Student: The target is UPF0235 protein DTO96_100854 from Betaproteobacteria, possibly shown as just one domain: MIYLQERGGDVWLQVHVQPGAKHTAWAGEYGERIKIRLNAPPVEGRANTALTVWLAQQFGCVARNVVVLKGELSRTKTVCFSGMAGQYEEMRDRIALALRG
The starting binder is a nanobody of 126 residues, numbered straight along the chain: EVQLVESGGGLVQAGDSLRLSCTASGRTSSITYMAWFRQAPGKEREFVSVIGWLTRNADYADSVRGRFSISADSAKNTVYLQMNSLKPEDTAVYYCAVQSFGVDGRYPDEEGYDHWGQGTQVTVSS

Here is the predicted structure of the unmutated complex.
């Protein structure tokens, strides 16, 4: 899975964000990134917070271990899941399942 | 397609302990959170505790933090709520709930939960 990468103890997700959606959802592959339709206004800061909160909840995170690492002001972002390298295969499989249906 | 069954409720005295169980069946592979909510007579249903299914990380409502403990046995698809130092204000129907992968919701908010148990009564007498 080209957009989901192990980096040391962490997992990185390469995303393309489409803000202004009614509901946040996985929205398919977009080049070497995964597209997320995001329920947030196209206002700097609010999109990043909505993105990291939603992604944390997708994988059952209750700690503050999900951050935007690159692309804070861009629709093309890198999201870091700190300490989740041991969960890589389960994260990959859940994303793949969501994209199928 | 997920079914939840709570058990372990009962009548106890203030200061006592109880352990609640919730067993999930059906399509459990999509579970991201399992949580406990409670509803006292005449009150809105409120968040009690949550466990992340993948991470085993837990969070608690402030009113129960330090007294309640949530844990999981994924081999049995079961979540436990250990309730210690029970108070009369803990009297409520306790509901188990599941949030699935892909759902747009926050784990303290009941609107994010797509499957609910029927509840188990906990009564704490003074």
Where on the target does it sit?

Tutor: On a patch built from helix residues such as Trp54, Gln57, Gln58, Phe59, Glu90 and Arg94, the strand residue Trp26, and loop residues including Thr24, Gly60, Cys61 and Val62. From the binder, CDR3 supplies Phe101, which lies against Trp26, Phe59, Arg94 and their neighbours, and Asp104, whose side chain hydrogen-bonds to the backbone of Thr24. CDR1 and CDR2 cover Arg94 and the Gln57 to Val62 stretch. Everything here, structures and outcomes alike, is a model's prediction that no experiment has tested.

Student: Take alanine 58 to isoleucine in CDR2 together with aspartate 104 to valine in CDR3. Does this pair raise predicted binding?

Tutor: It doesn't; it lowers it, by a large margin. Ala58 only grazes the target's Val62, but Asp104 holds the backbone of Thr24. The mutant has no reliably modelled pose. Valine's side chain cannot hydrogen-bond, which may be part of the trouble, though the two substitutions aren't separated. The start remains the best design so far.

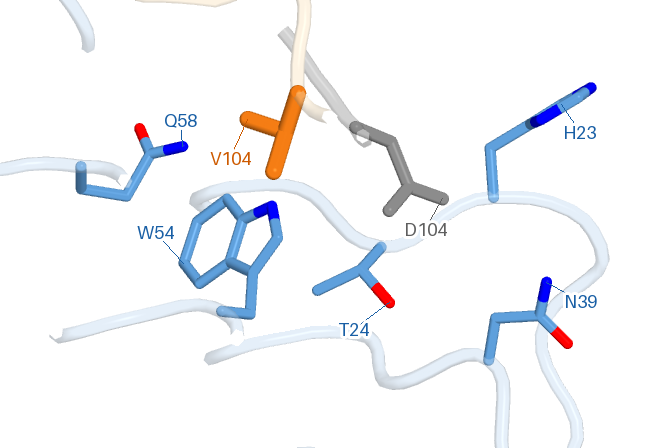
Aspartate 104 to valine laid onto the earlier design's pose, near the target's His23, Thr24 and Trp54; old side chain gray, new one orange, target residues blue. In every panel, a dashed line is a polar contact in that particular model; the text counts only contacts that most of the models share.

Student: Next, tyrosine 33 to tryptophan in CDR1 with alanine 58 to threonine in CDR2. Can this mutant out-bind the best design so far?

Tutor: Yes, it is predicted to, by a plain margin. The Tyr33 side chain bonds to the backbone of the target's Cys61 and rests on Gln57 and Gly60; Trp33 bonds to the backbone of Gln57 instead and stays against Gly60. Thr58 makes no steady contact. Elsewhere, binder Asn57 gains a side-chain bond to the backbone of Gly60. A broad aromatic ring may suit this spot, but the pair shares the credit. Both substitutions carry forward.

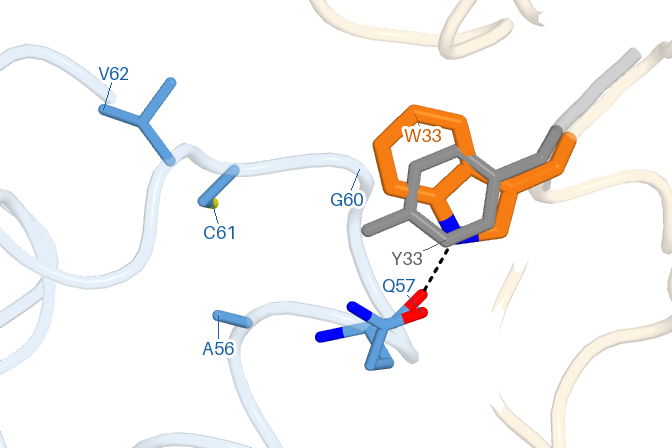
Tyrosine 33 to tryptophan, with the target's Gln57, Gly60 and Cys61.

Student: Is valine 103 to leucine, in CDR3, expected to be affinity-enhancing or affinity-reducing?

Tutor: Expected to be neither. Residue 103 reaches the target's Gln58 through its own backbone, and Leu103 keeps that bond while adding one to Trp54. The side chain probably matters little here, since the backbone does the bonding. The substitution isn't carried forward.

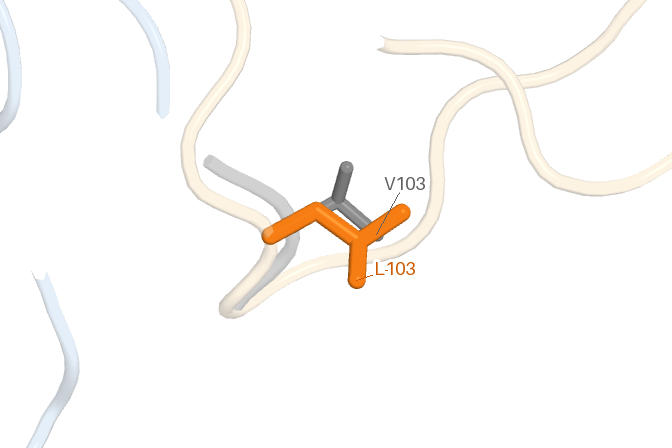
Valine 103 to leucine, with no target residue close enough to be drawn.

Student: Is the mutant with aspartate 104 to glycine and arginine 106 to aspartate, both in CDR3, predicted to bind the target more strongly?

Tutor: No, it appears to bind far more weakly. In the best design so far, Asp104 bonds to the backbone of Thr24 and also rests on that residue, while Arg106 makes only slight contact with Gln57. The mutant's pose can't be trusted. Glycine has no side chain to replace aspartate's bond, a likely factor, but the charge reversal at 106 came with it. Neither is kept.

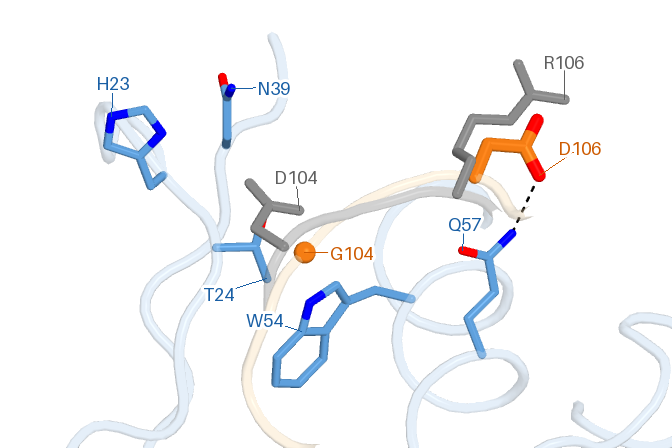
Aspartate 104 to glycine and arginine 106 to aspartate, with the target's Thr24, Trp54 and Gln57.

Student: Does asparagine 57 to valine, in CDR2, raise predicted binding?

Tutor: It doesn't; binding is flat. Asn57 bonds through its side chain to the backbone of Gly60 and leans on Val62. Val57 gives up the bond but keeps Val62, and binder Thr55 loses its contact with Met84. Perhaps a nonpolar side chain beside Val62 makes up for the lost bond. Asparagine stays.

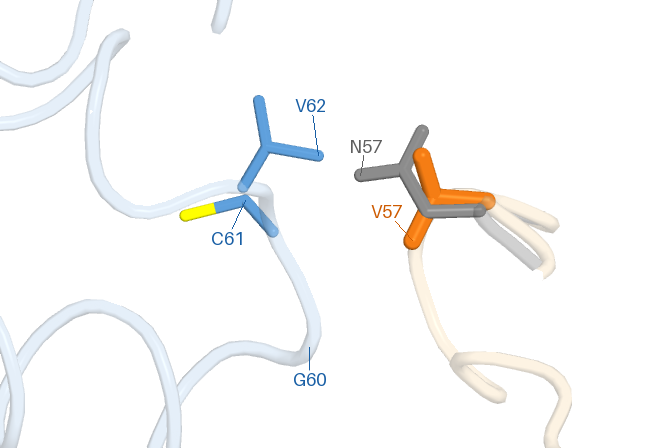
Asparagine 57 to valine, with the target's Gly60, Cys61 and Val62.

Student: Can the aspartate 104 to glutamate mutant out-bind the best design so far? The charge is the same.

Tutor: No, it is predicted to fall far short. The bond to the backbone of Thr24 belongs to Asp104, and with Glu104 the model finds no dependable pose. This substitution stands alone, so the loss is its own. As the charge is unchanged, the longer side chain is the likely problem. Aspartate stays.

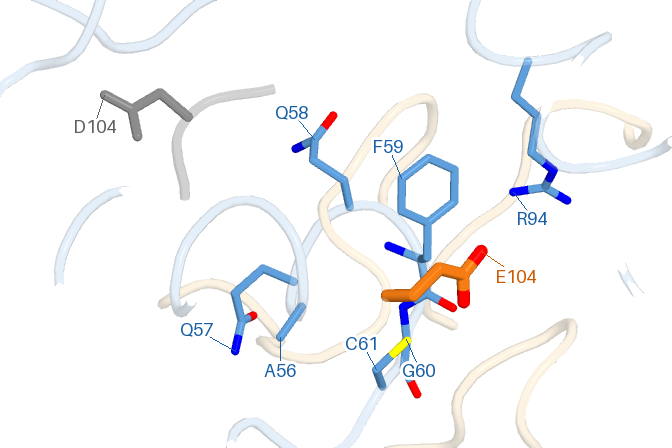
Aspartate 104 to glutamate laid onto the earlier design's pose, near the target's Gln57, Gln58 and Arg94.

Student: In CDR2, is leucine 54 to tyrosine with asparagine 57 to leucine expected to be affinity-enhancing or affinity-reducing?

Tutor: Expected to be reducing, plainly though not drastically. Tyr54 still rests on the target's Glu90 and Arg94, as Leu54 does. Leu57 touches Cys61 and Val62 but loses the bond to Gly60, and Thr55 again loses Met84. Valine 57 had the same two losses at no predicted cost, so the contacts don't explain this drop. Both substitutions are dropped.

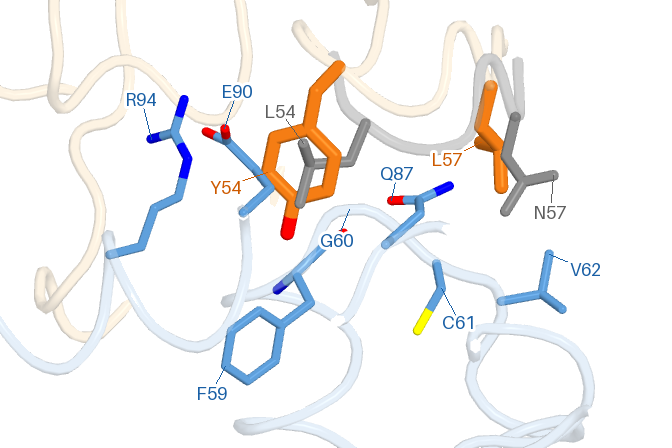
Leucine 54 to tyrosine and asparagine 57 to leucine, with the target's Cys61, Val62, Glu90 and Arg94.

Student: Is the serine 30 to leucine mutant, changed in CDR1, predicted to bind the target more strongly?

Tutor: No, it appears comparable. Ser30 has only a slight touch on Arg94, whereas Leu30 settles against Leu97. That is a sensible nonpolar pairing, but it seems to add little overall. Serine stays.

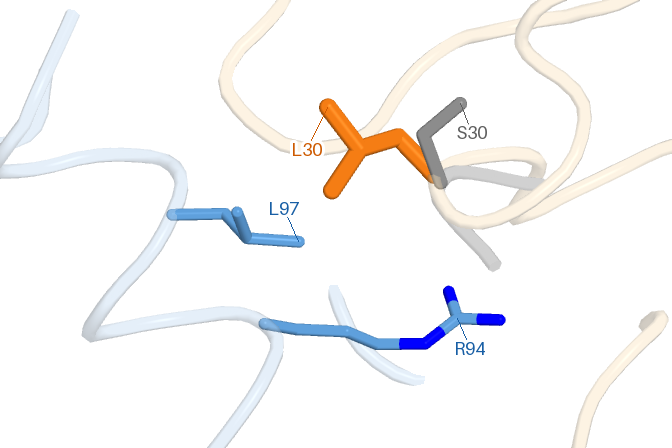
Serine 30 to leucine, with the target's Arg94 and Leu97.

Student: Does phenylalanine 101 to aspartate with glycine 102 to histidine, in CDR3, raise predicted binding?

Tutor: It doesn't; it lowers it severely. Phe101 fills a largely nonpolar pocket of Trp26, Phe59, Ile95 and Ala98, bordered by Gln58 and Arg94, and Gly102 bonds through its backbone to Gln58. The mutant loses any convincing pose. A charged side chain is probably a poor fit among those nonpolar residues, though histidine's share is unknown. Neither is kept.

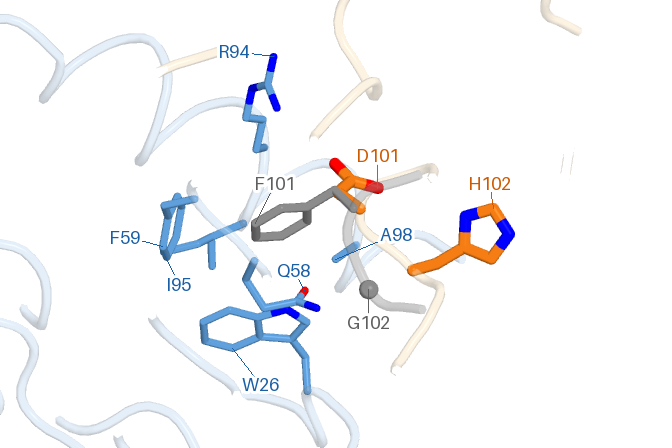
Phenylalanine 101 to aspartate and glycine 102 to histidine laid onto the earlier design's pose, near the target's Trp26, Phe59, Ile95 and Ala98.

Student: Can a mutant with threonine 32 to aspartate in CDR1 and threonine 55 to tyrosine in CDR2 out-bind the best design so far?

Tutor: No, it is predicted to fall far short. Thr32 lies on Gln58. Thr55 bonds through its side chain to the backbone of Gly60 and touches Gly60, Cys61 and Met84. No trustworthy pose survives the change. Tyrosine may be too large for a place that threonine fits, but the new charge at 32 could equally be at fault. Both threonines stay.

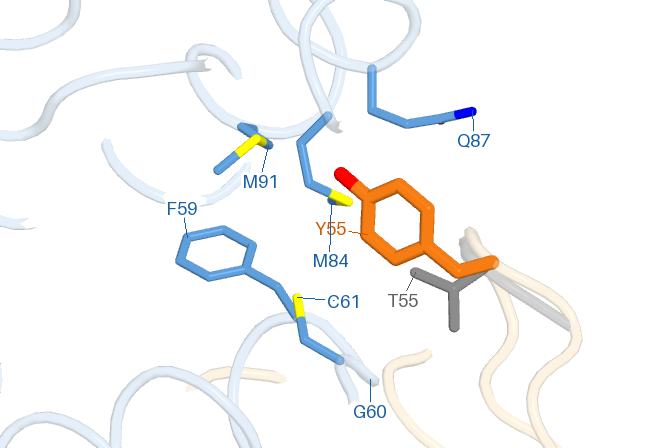
Threonine 55 to tyrosine laid onto the earlier design's pose, near the target's Gly60, Cys61 and Met84.

Student: Is threonine 32 to isoleucine with aspartate 104 to tyrosine expected to be affinity-enhancing or affinity-reducing?

Tutor: Expected to be strongly reducing. Thr32's contact with Gln58 and Asp104's hold on Thr24 both go, as the mutant has no clear pose. Replacing Asp104 is the likelier cause, since glutamate alone failed there, but isoleucine 32 can't be judged from this pair. Neither is carried forward.

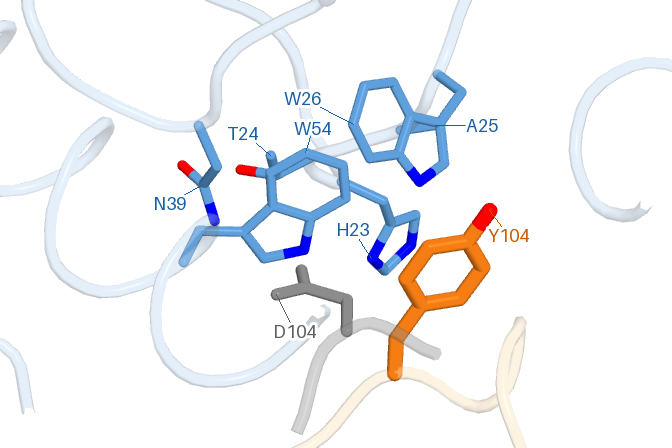
Aspartate 104 to tyrosine, with the target's His23, Thr24 and Trp54.

Student: Is the mutant with serine 29 to aspartate in CDR1 and phenylalanine 101 to isoleucine in CDR3 predicted to bind the target more strongly?

Tutor: Yes, it appears to bind plainly more strongly. Residue 29 keeps its backbone bond to Arg94, and Asp29 also touches Leu97. Ile101 keeps all of Phe101's neighbours except Ile95. Asp104 gains a side-chain bond to Trp54. A negative charge near Arg94 may help, but the gain can't be divided between the two. Both carry forward.

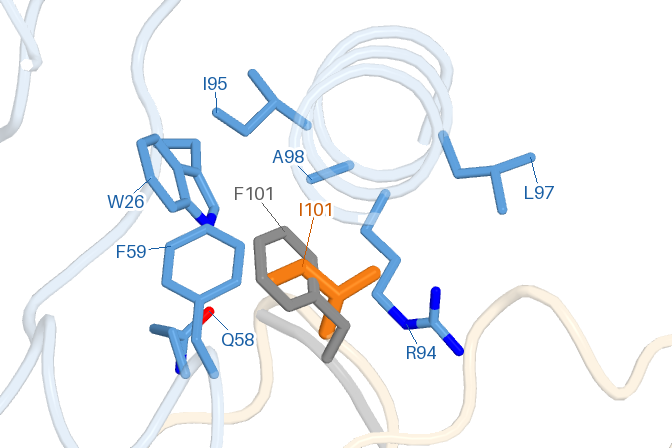
Phenylalanine 101 to isoleucine, with the target's Trp26, Phe59, Arg94 and Ala98.

Student: Does aspartate 104 to glycine with arginine 106 to asparagine raise predicted binding in this new background?

Tutor: It doesn't; it lowers it by a wide margin. Asp104 now bonds to both the Thr24 backbone and Trp54; Gly104 merely brushes Trp54 and Gln58. Asn106 touches Gln57 as lightly as Arg106 did. The missing aspartate side chain probably explains most of the loss, although the pair was never split. Both original residues stay.

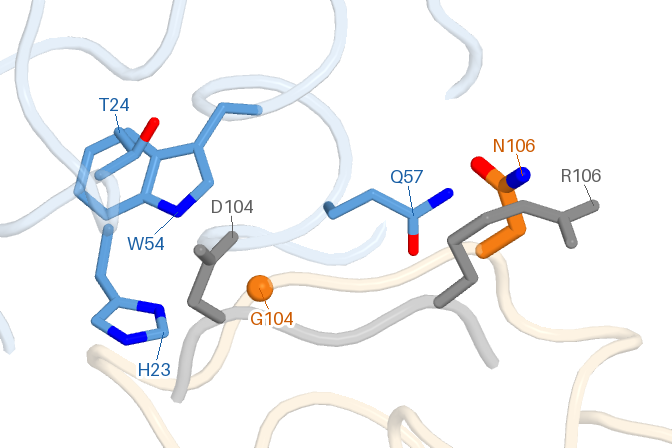
Aspartate 104 to glycine and arginine 106 to asparagine, with the target's Thr24, Trp54 and Gln57.

Student: Can the mutant with tryptophan 33 to glutamine and arginine 106 to glycine out-bind the best design so far?

Tutor: No, it is predicted to fall far short. Trp33 bonds to the backbone of Gln57 and covers Gly60, while Arg106 contributes little visible contact. The mutant's pose is unreliable. Losing the aromatic ring is a plausible cause, with glycine 106 not ruled out. Tryptophan and arginine stay.

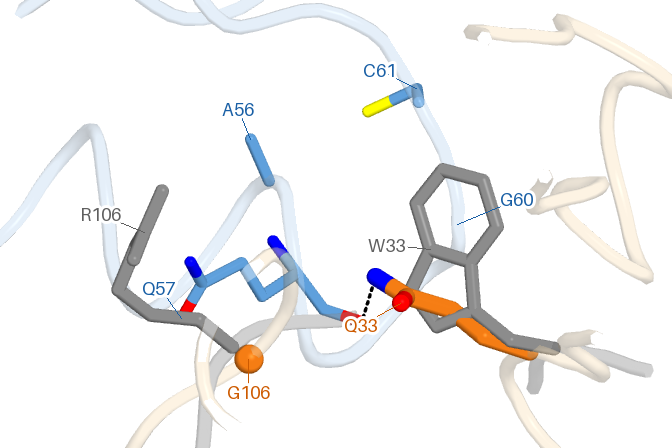
Tryptophan 33 to glutamine and arginine 106 to glycine, with the target's Gln57, Gly60 and Cys61.

Student: In CDR1, is aspartate 29 to leucine with tryptophan 33 to asparagine expected to be affinity-enhancing or affinity-reducing?

Tutor: Expected to be strongly reducing. Leu29 keeps the backbone bond to Arg94 but loses Leu97. Asn33 still bonds to the Gln57 backbone yet no longer covers Gly60. Thr32 gains a bond to the Gln57 backbone, but binder Asn57 loses Gly60 and Asp104 loses Trp54. Asparagine is probably too small to replace the ring, though leucine 29 may share the blame. Neither is kept.

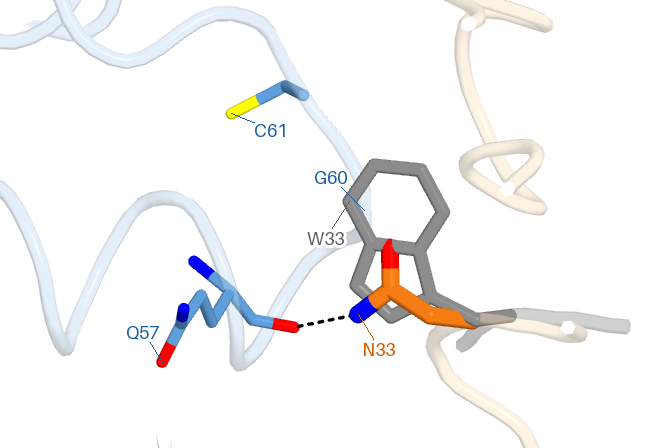
Tryptophan 33 to asparagine, with the target's Gln57, Gly60 and Cys61.

Student: Is the threonine 32 to valine mutant predicted to bind the target more strongly?

Tutor: Yes, it appears to bind plainly more strongly, and this substitution acts alone. Thr32 and Val32 both rest on Gln58, so the contacts themselves don't show why. Valine is similar in size but lacks the hydroxyl, which may make it easier to bury. It carries forward.

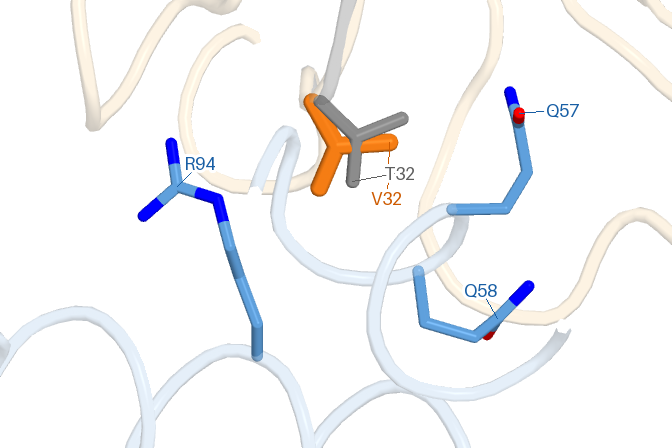
Threonine 32 to valine, with the target's Gln57, Gln58 and Arg94.

Student: Does serine 30 to arginine in CDR1 with glycine 102 to tyrosine in CDR3 raise predicted binding?

Tutor: It doesn't; it lowers it drastically. Ser30 lightly touches Arg94 and Leu97, and Gly102 bonds through its backbone to Gln58. The model no longer settles on a pose. A second positive charge near Arg94 may be unwelcome, but tyrosine's bulk could matter as much. Neither is kept.

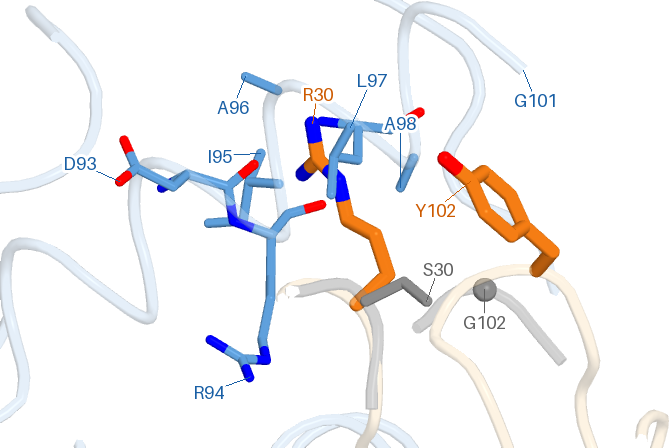
Serine 30 to arginine and glycine 102 to tyrosine laid onto the earlier design's pose, near the target's Arg94, Leu97 and Ala98.

Student: So which design is best overall?

Tutor: The one with valine 32, which also carries aspartate 29, tryptophan 33, threonine 58 and isoleucine 101. It is predicted to bind far more strongly than the start: EVQLVESGGGLVQAGDSLRLSCTASGRTDSIVWMAWFRQAPGKEREFVSVIGWLTRNTDYADSVRGRFSISADSAKNTVYLQMNSLKPEDTAVYYCAVQSIGVDGRYPDEEGYDHWGQGTQVTVSS

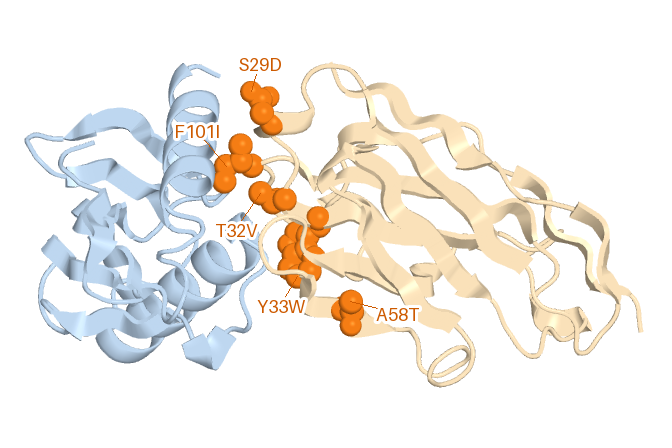
The whole final complex, target pale blue and binder pale orange, with side chains that differ from the start as orange spheres.

Student: What does this target want from a binder?

Tutor: The predictions favor aspartate at 104, facing Thr24 and Trp54. Every replacement tried there fails badly, and glutamate does so alone. At 101 they favor a sizeable nonpolar side chain, phenylalanine or isoleucine, against Trp26, Phe59 and Ala98; aspartate there sits in a failed pair. At 33 they favor an aromatic, with tryptophan in an improved pair and glutamine and asparagine in failed ones. Valine at 32 is the clearest single gain.

Student: And the less certain positions?

Tutor: Aspartate 29, near Arg94, looks helpful but arrived with isoleucine 101. Keeping glycine at 102 and threonine at 55 seems prudent, since larger residues there appear only in failed pairs. Leucine 54 is worth keeping too, though its one replacement was also paired. Position 57 accepts valine, 103 accepts leucine and 30 accepts leucine, all without predicted gain. Above all, avoid disturbing Asp104, and be wary of putting charge into the nonpolar pocket around residue 101 or more positive charge beside Arg94.